Researcher: The target is an N-acetyltransferase domain-containing protein from Hyphomicrobiales: MIASSPRLIFEAMETRHAPHFYALNNDPQVMQYFPSTLDHAATDAFIARVMAHRAAHGFGLETVFLADTGAFAGFICLLTADFAAPFTPAVEIGWRLMPQVWGRGLAPEGARAALAFGFGELGLEEIVSFTAKSNIASIRVMQKIGMHHRPEDDFDHPALAAGDRLRRHVLYRMRAADFENFSHINET

The starting binder is a nanobody, numbered sequentially: EVQLVESGGGLVQPGGSLRLSCAASGRTLSTFNVGWYRQAPGKGRELVAGIFRRDSGIGYADSVKGRFTISRDNAKNTLYLQMNSLRPEDTAVYYCAFFPSVGLDALLVGDDYWGQGTLVTVSS

Modeller: All structures and binding effects here are inferred by computation, not observed.

Researcher: The binder's Arg53 forms a salt bridge with target Asp82, and its Leu104 sits in a target pocket including Phe46, Phe75 and Leu79. Does the R53Q/L104F mutant enhance binding?

Modeller: No, it reduces predicted binding. No reliable pose emerges. Losing the charge pair or crowding the pocket could be responsible.

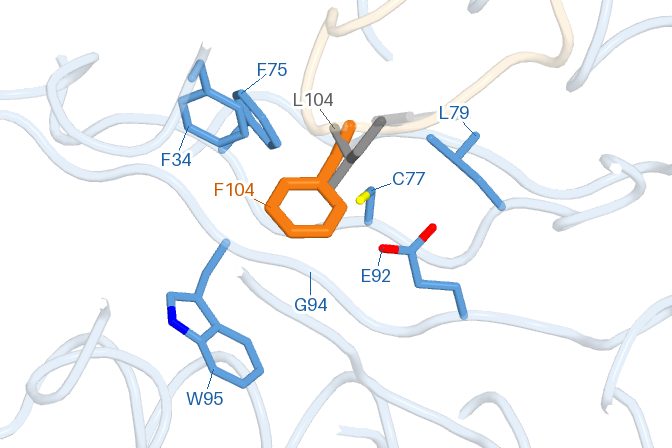
L104F near target Phe75, Cys77 and Leu79, with the old side chain gray, the new one orange and target residues blue. Dashes in these pictures mark polar contacts in a single prediction; a bond that most other predictions lack is treated as absent in the text.

Researcher: Gly103, in the binder's CDR3 loop, grazes target Leu79 and Thr80. Would G103A compromise the hold?

Modeller: Unlikely; the predicted hold stays about the same, so glycine remains. Alanine meets target Ala81, and binder Ser101 and Val102 gain contacts. However, binder Asp105 nears target Glu92, and their repulsion may offset this.

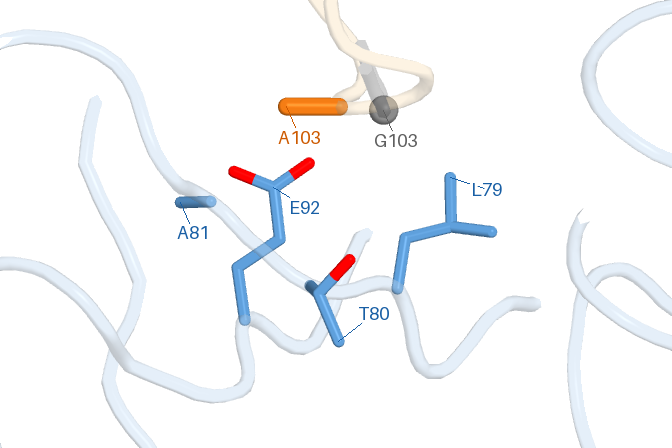
G103A beside target Leu79, Thr80 and Ala81.

Researcher: Binder Leu108 touches target Phe34, Pro35, His157 and Leu160, while binder Asp112 pairs with target Arg49. Does L108I with D112Y impair binding?

Modeller: Yes, predicted binding is impaired, and the pose is uncertain. Tyrosine cannot keep the salt bridge and isoleucine may fit less well, but their effects cannot be separated.

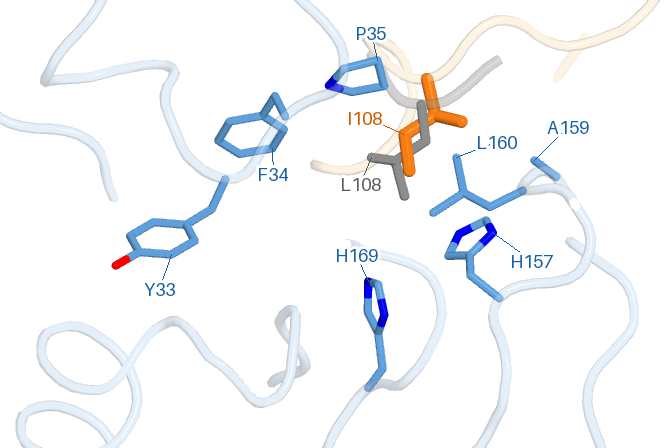
L108I near target Phe34, Pro35, His157 and Leu160.

Researcher: Binder Asp105 lies against target Phe83 and His157. Tell me whether D105Y gains or loses affinity.

Modeller: It gains predicted affinity and becomes the reference, the design that further mutants build on and are compared with. Tyrosine contacts target Phe34, Pro35, His157, Leu160 and His169 and hydrogen-bonds to Tyr33's backbone. Binder Val102 and Gly103 add backbone hydrogen bonds to target Asp82 and Thr80. A ring probably suits this aromatic, largely nonpolar patch better than a carboxylate.

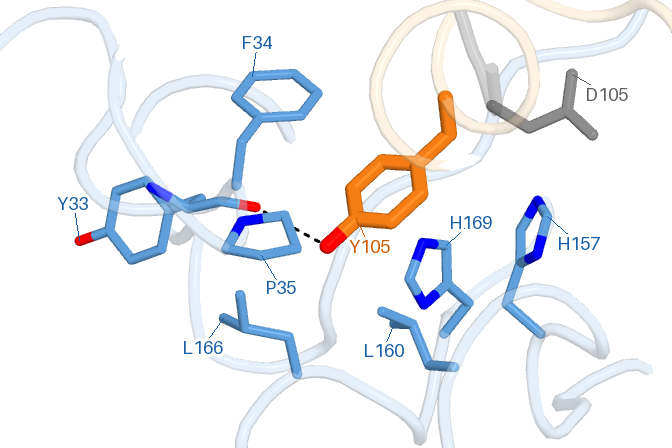
D105Y among target Tyr33, Phe34, Pro35 and His157.

Researcher: Binder Phe99 rests on target Arg49. Does F99L enhance binding?

Modeller: No, it sharply reduces predicted binding, leaving no dependable pose. A flat ring may lie against arginine in a way that branched leucine cannot.

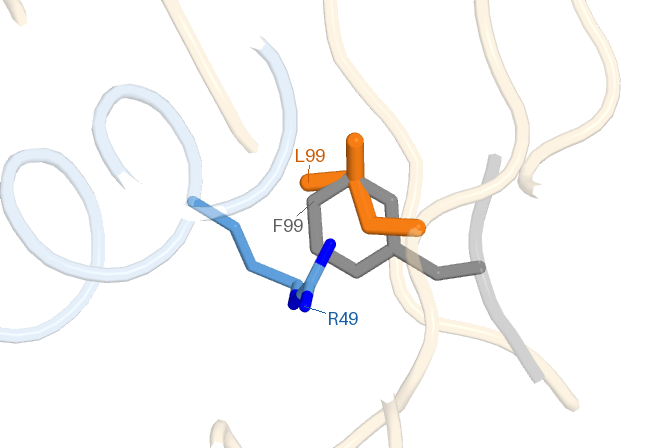
F99L beside target Arg49.

Researcher: In the binder's CDR2, Gly57 skims target Ala56 and His57, and Ile58 skims target Ala55 and Ala56. Would G57A with I58S compromise the hold?

Modeller: Unlikely; the hold is predicted to tighten, making this the reference. Ala57 settles against target His57, while Ser58 stays peripheral. The added methyl or a more polar edge might help, though neither mutation is isolated.

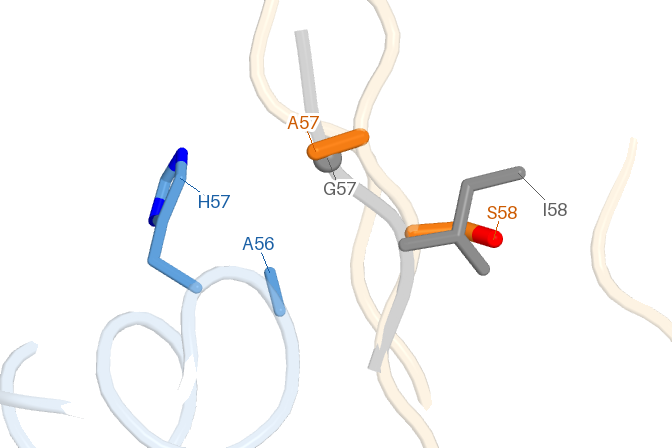
G57A and I58S near target Ala56 and His57.

Researcher: Binder Pro100 brushes target Asp82, and binder Leu108 now contacts target Phe34 and Phe46. Does P100A with L108I impair binding?

Modeller: Yes, modelled binding is impaired. Ala100 still hardly reaches Asp82, and Ile108 keeps Phe34 but loses Phe46. Poorer packing or the loss of proline's rigidity could explain it.

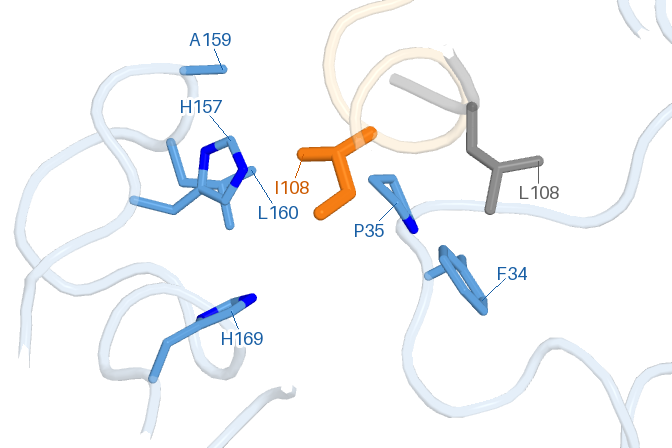
L108I near target Phe34 and Pro35, with the old binder laid onto the new pose.

Researcher: Binder Ser101 touches target Phe83, and binder Ala106 just reaches target His157. Does S101F with A106N gain or lose affinity?

Modeller: It loses predicted affinity. Both new side chains lie against Phe83, so the contacts offer no clear explanation.

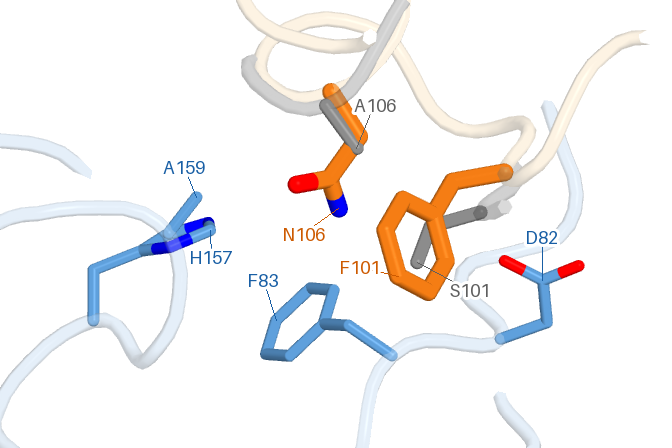
S101F and A106N near target Asp82, Phe83 and His157.

Researcher: Does A106Y alone, at that same lightly engaged alanine, enhance binding?

Modeller: No, predicted binding is essentially unaltered, and the reference stands. Tyrosine reaches target Phe83, His157 and Ala159, hydrogen-bonding to Ala159's backbone. The cost of ordering a large side chain may cancel those gains.

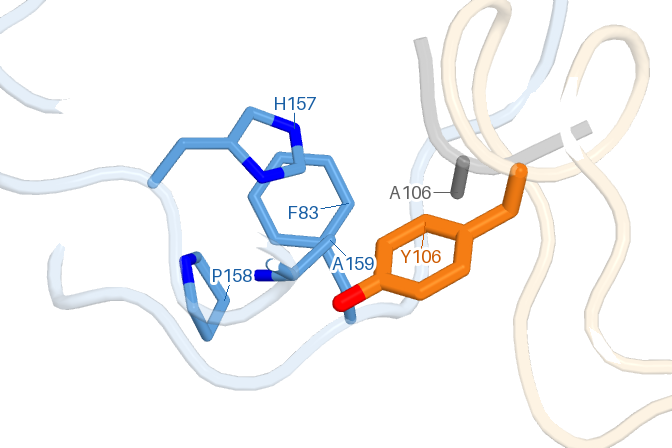
A106Y beside target Phe83, His157 and Ala159.

Researcher: Binder Phe52 covers the target helix at Ala52, His53, Ala56 and His57. Binder Arg53 grips target Asp82 by both side chain and backbone. Would F52S with R53Y compromise the hold?

Modeller: Yes, the predicted hold weakens greatly, with no trustworthy pose. Removing both a broad packing surface and a positive charge is the likely cause, in unknown proportions.

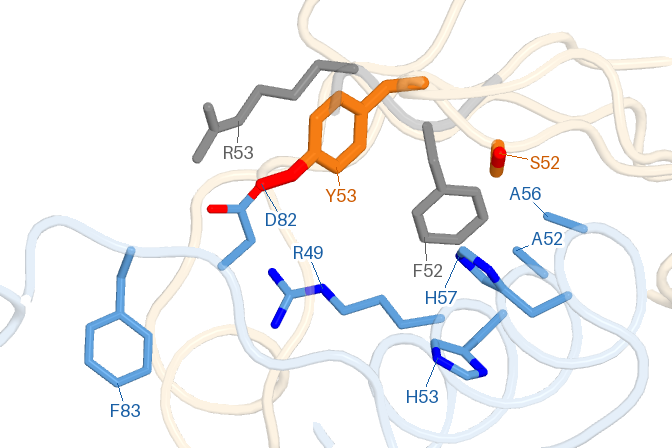
F52S and R53Y near target His53, His57 and Asp82.

Researcher: Binder Asp55 hydrogen-bonds to target His57. Does D55G impair binding?

Modeller: Yes, computed binding is impaired. Glycine makes no lasting target contact. The lost bond, and perhaps a floppier loop, seem to outweigh new CDR3 packing against target Leu79 and Thr80.

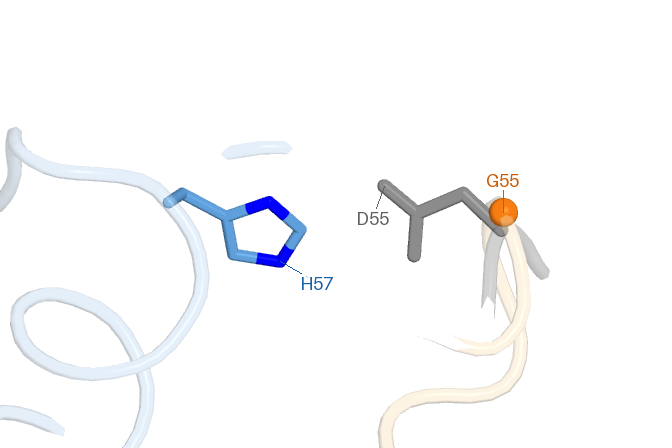
D55G beside target His57.

Researcher: Binder Ser101 meets target Phe83. Binder Leu104 touches target Phe46 and Phe75, and its backbone bonds to target Glu92. Tell me whether S101P with L104R gains or loses affinity.

Modeller: It loses much predicted affinity and cannot be placed reliably. Burying arginine in a mostly nonpolar pocket is probably costly despite nearby Glu92, and proline may also distort the loop.

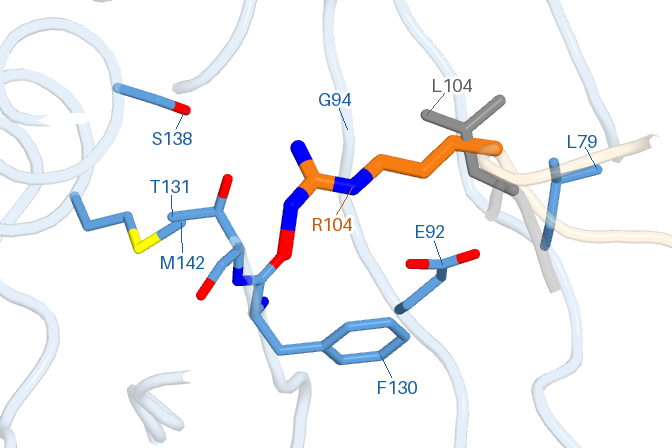
L104R near target Leu79, Glu92 and Gly94.

Researcher: With binder Leu104 in that pocket and Ala106 grazing target His157, does L104F with A106V enhance binding?

Modeller: No, it greatly reduces predicted binding. Yet Phe104 contacts more of the target, including Phe34, Cys77 and Arg96, and Val106 meets target Phe83. Position 104 loses target Phe46, though, and binder Asn33 loses its hydrogen bond to target Asp82. The added bulk may strain the fit.

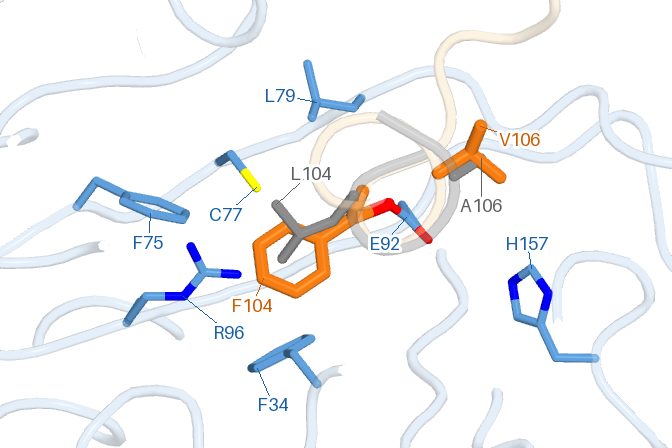
L104F and A106V among target Phe34, Phe75, Arg96 and His157.

Researcher: Binder Phe99 still rests on target Arg49, and binder Val102 touches target Asp82 and bonds to it through the backbone. Would F99A with V102F compromise the hold?

Modeller: Unlikely; the modelled hold tightens, and this becomes the reference. Ala99 scarcely reaches Arg49, but Phe102 keeps the backbone bonds and spans target Arg49, His53 and Leu79. The new ring may compensate for the one removed, help that F99L lacks.

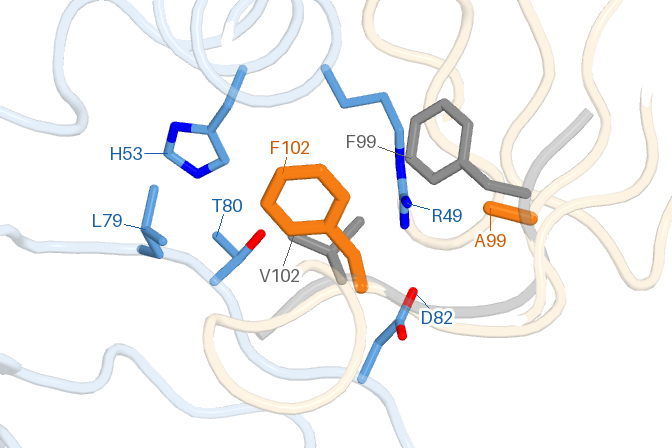
V102F and F99A near target Arg49, His53 and Leu79.

Researcher: Does F102I, replacing that bridging ring, impair binding?

Modeller: Yes, predicted binding is severely impaired, and no convincing pose remains. Shorter, branched isoleucine probably cannot span the same surface, and neither binder position 99 nor 102 now offers target Arg49 a ring.

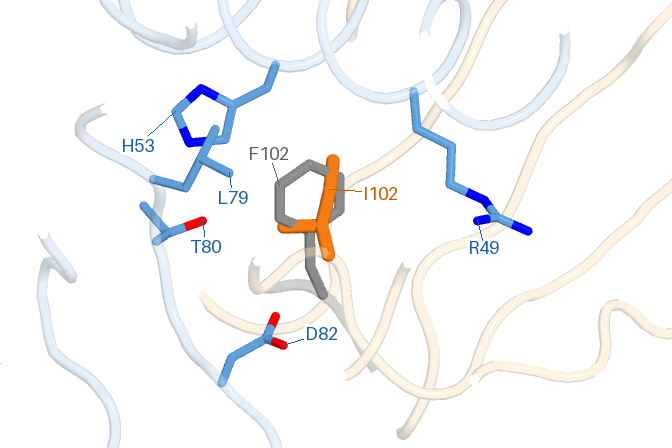
F102I near target Arg49, His53 and Leu79.

Researcher: Thr31, in the binder's CDR1, has no stable target contact, and binder Ala99 only grazes target Arg49. Does T31D with A99F gain or lose affinity?

Modeller: It gains predicted affinity and becomes the reference. Phe99 again lies on Arg49, and binder Leu104 adds contacts with target Cys77 and Gly94. Asp31 has no steady partner, so the restored ring is the more visible explanation, but an effect of the new charge cannot be excluded.

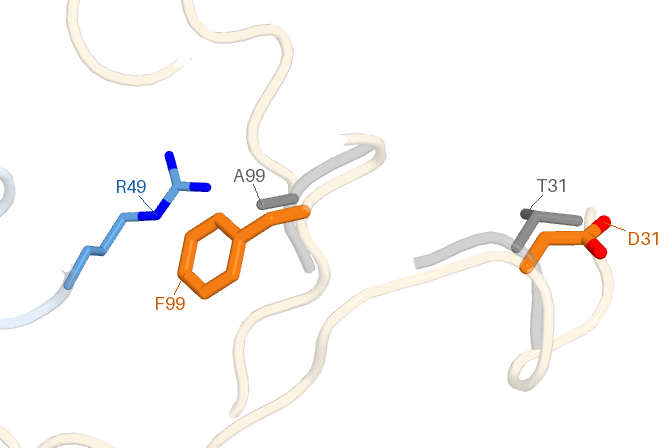
A99F and T31D, shown with target Arg49.

Researcher: Which design is best overall?

Modeller: This one, carrying T31D, G57A, I58S, V102F and D105Y. It is predicted to bind far better than the start, with a confidently modelled interface: EVQLVESGGGLVQPGGSLRLSCAASGRTLSDFNVGWYRQAPGKGRELVAGIFRRDSASGYADSVKGRFTISRDNAKNTLYLQMNSLRPEDTAVYYCAFFPSFGLYALLVGDDYWGQGTLVTVSS

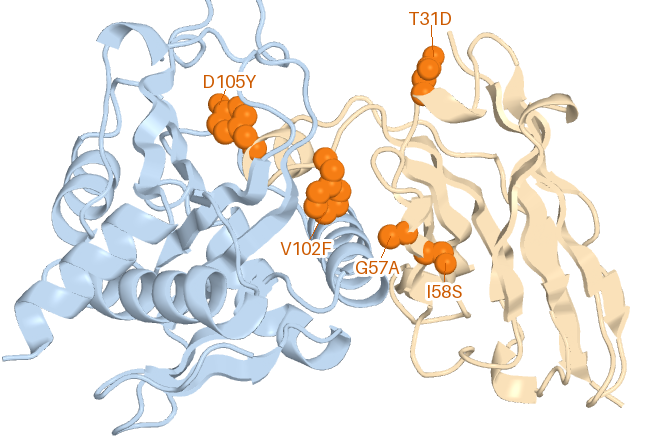
The final complex, with the target pale blue, the binder pale orange and side chains that differ from the start as orange spheres.

Researcher: What does this target want from a binder?

Modeller: The predictions favor aromatic rings at particular CDR3 sites: Tyr105 on the target patch around Phe34 and His157, and Phe99 with Phe102 around target Arg49. They favor leucine at binder positions 104 and 108, both against target Phe46.

They also favor keeping binder Phe52 on the target helix, along with the polar links from binder Arg53, Asp55 and Asp112 to target Asp82, His57 and Arg49, respectively. For the leucines, Phe52, Arg53 and Asp112, the evidence comes only from paired mutations.

They argue against extra bulk or charge at binder position 104, and against swapping the rings at 99 or 102 for branched aliphatic side chains. More contacts alone, as with A106Y, need not improve predicted binding.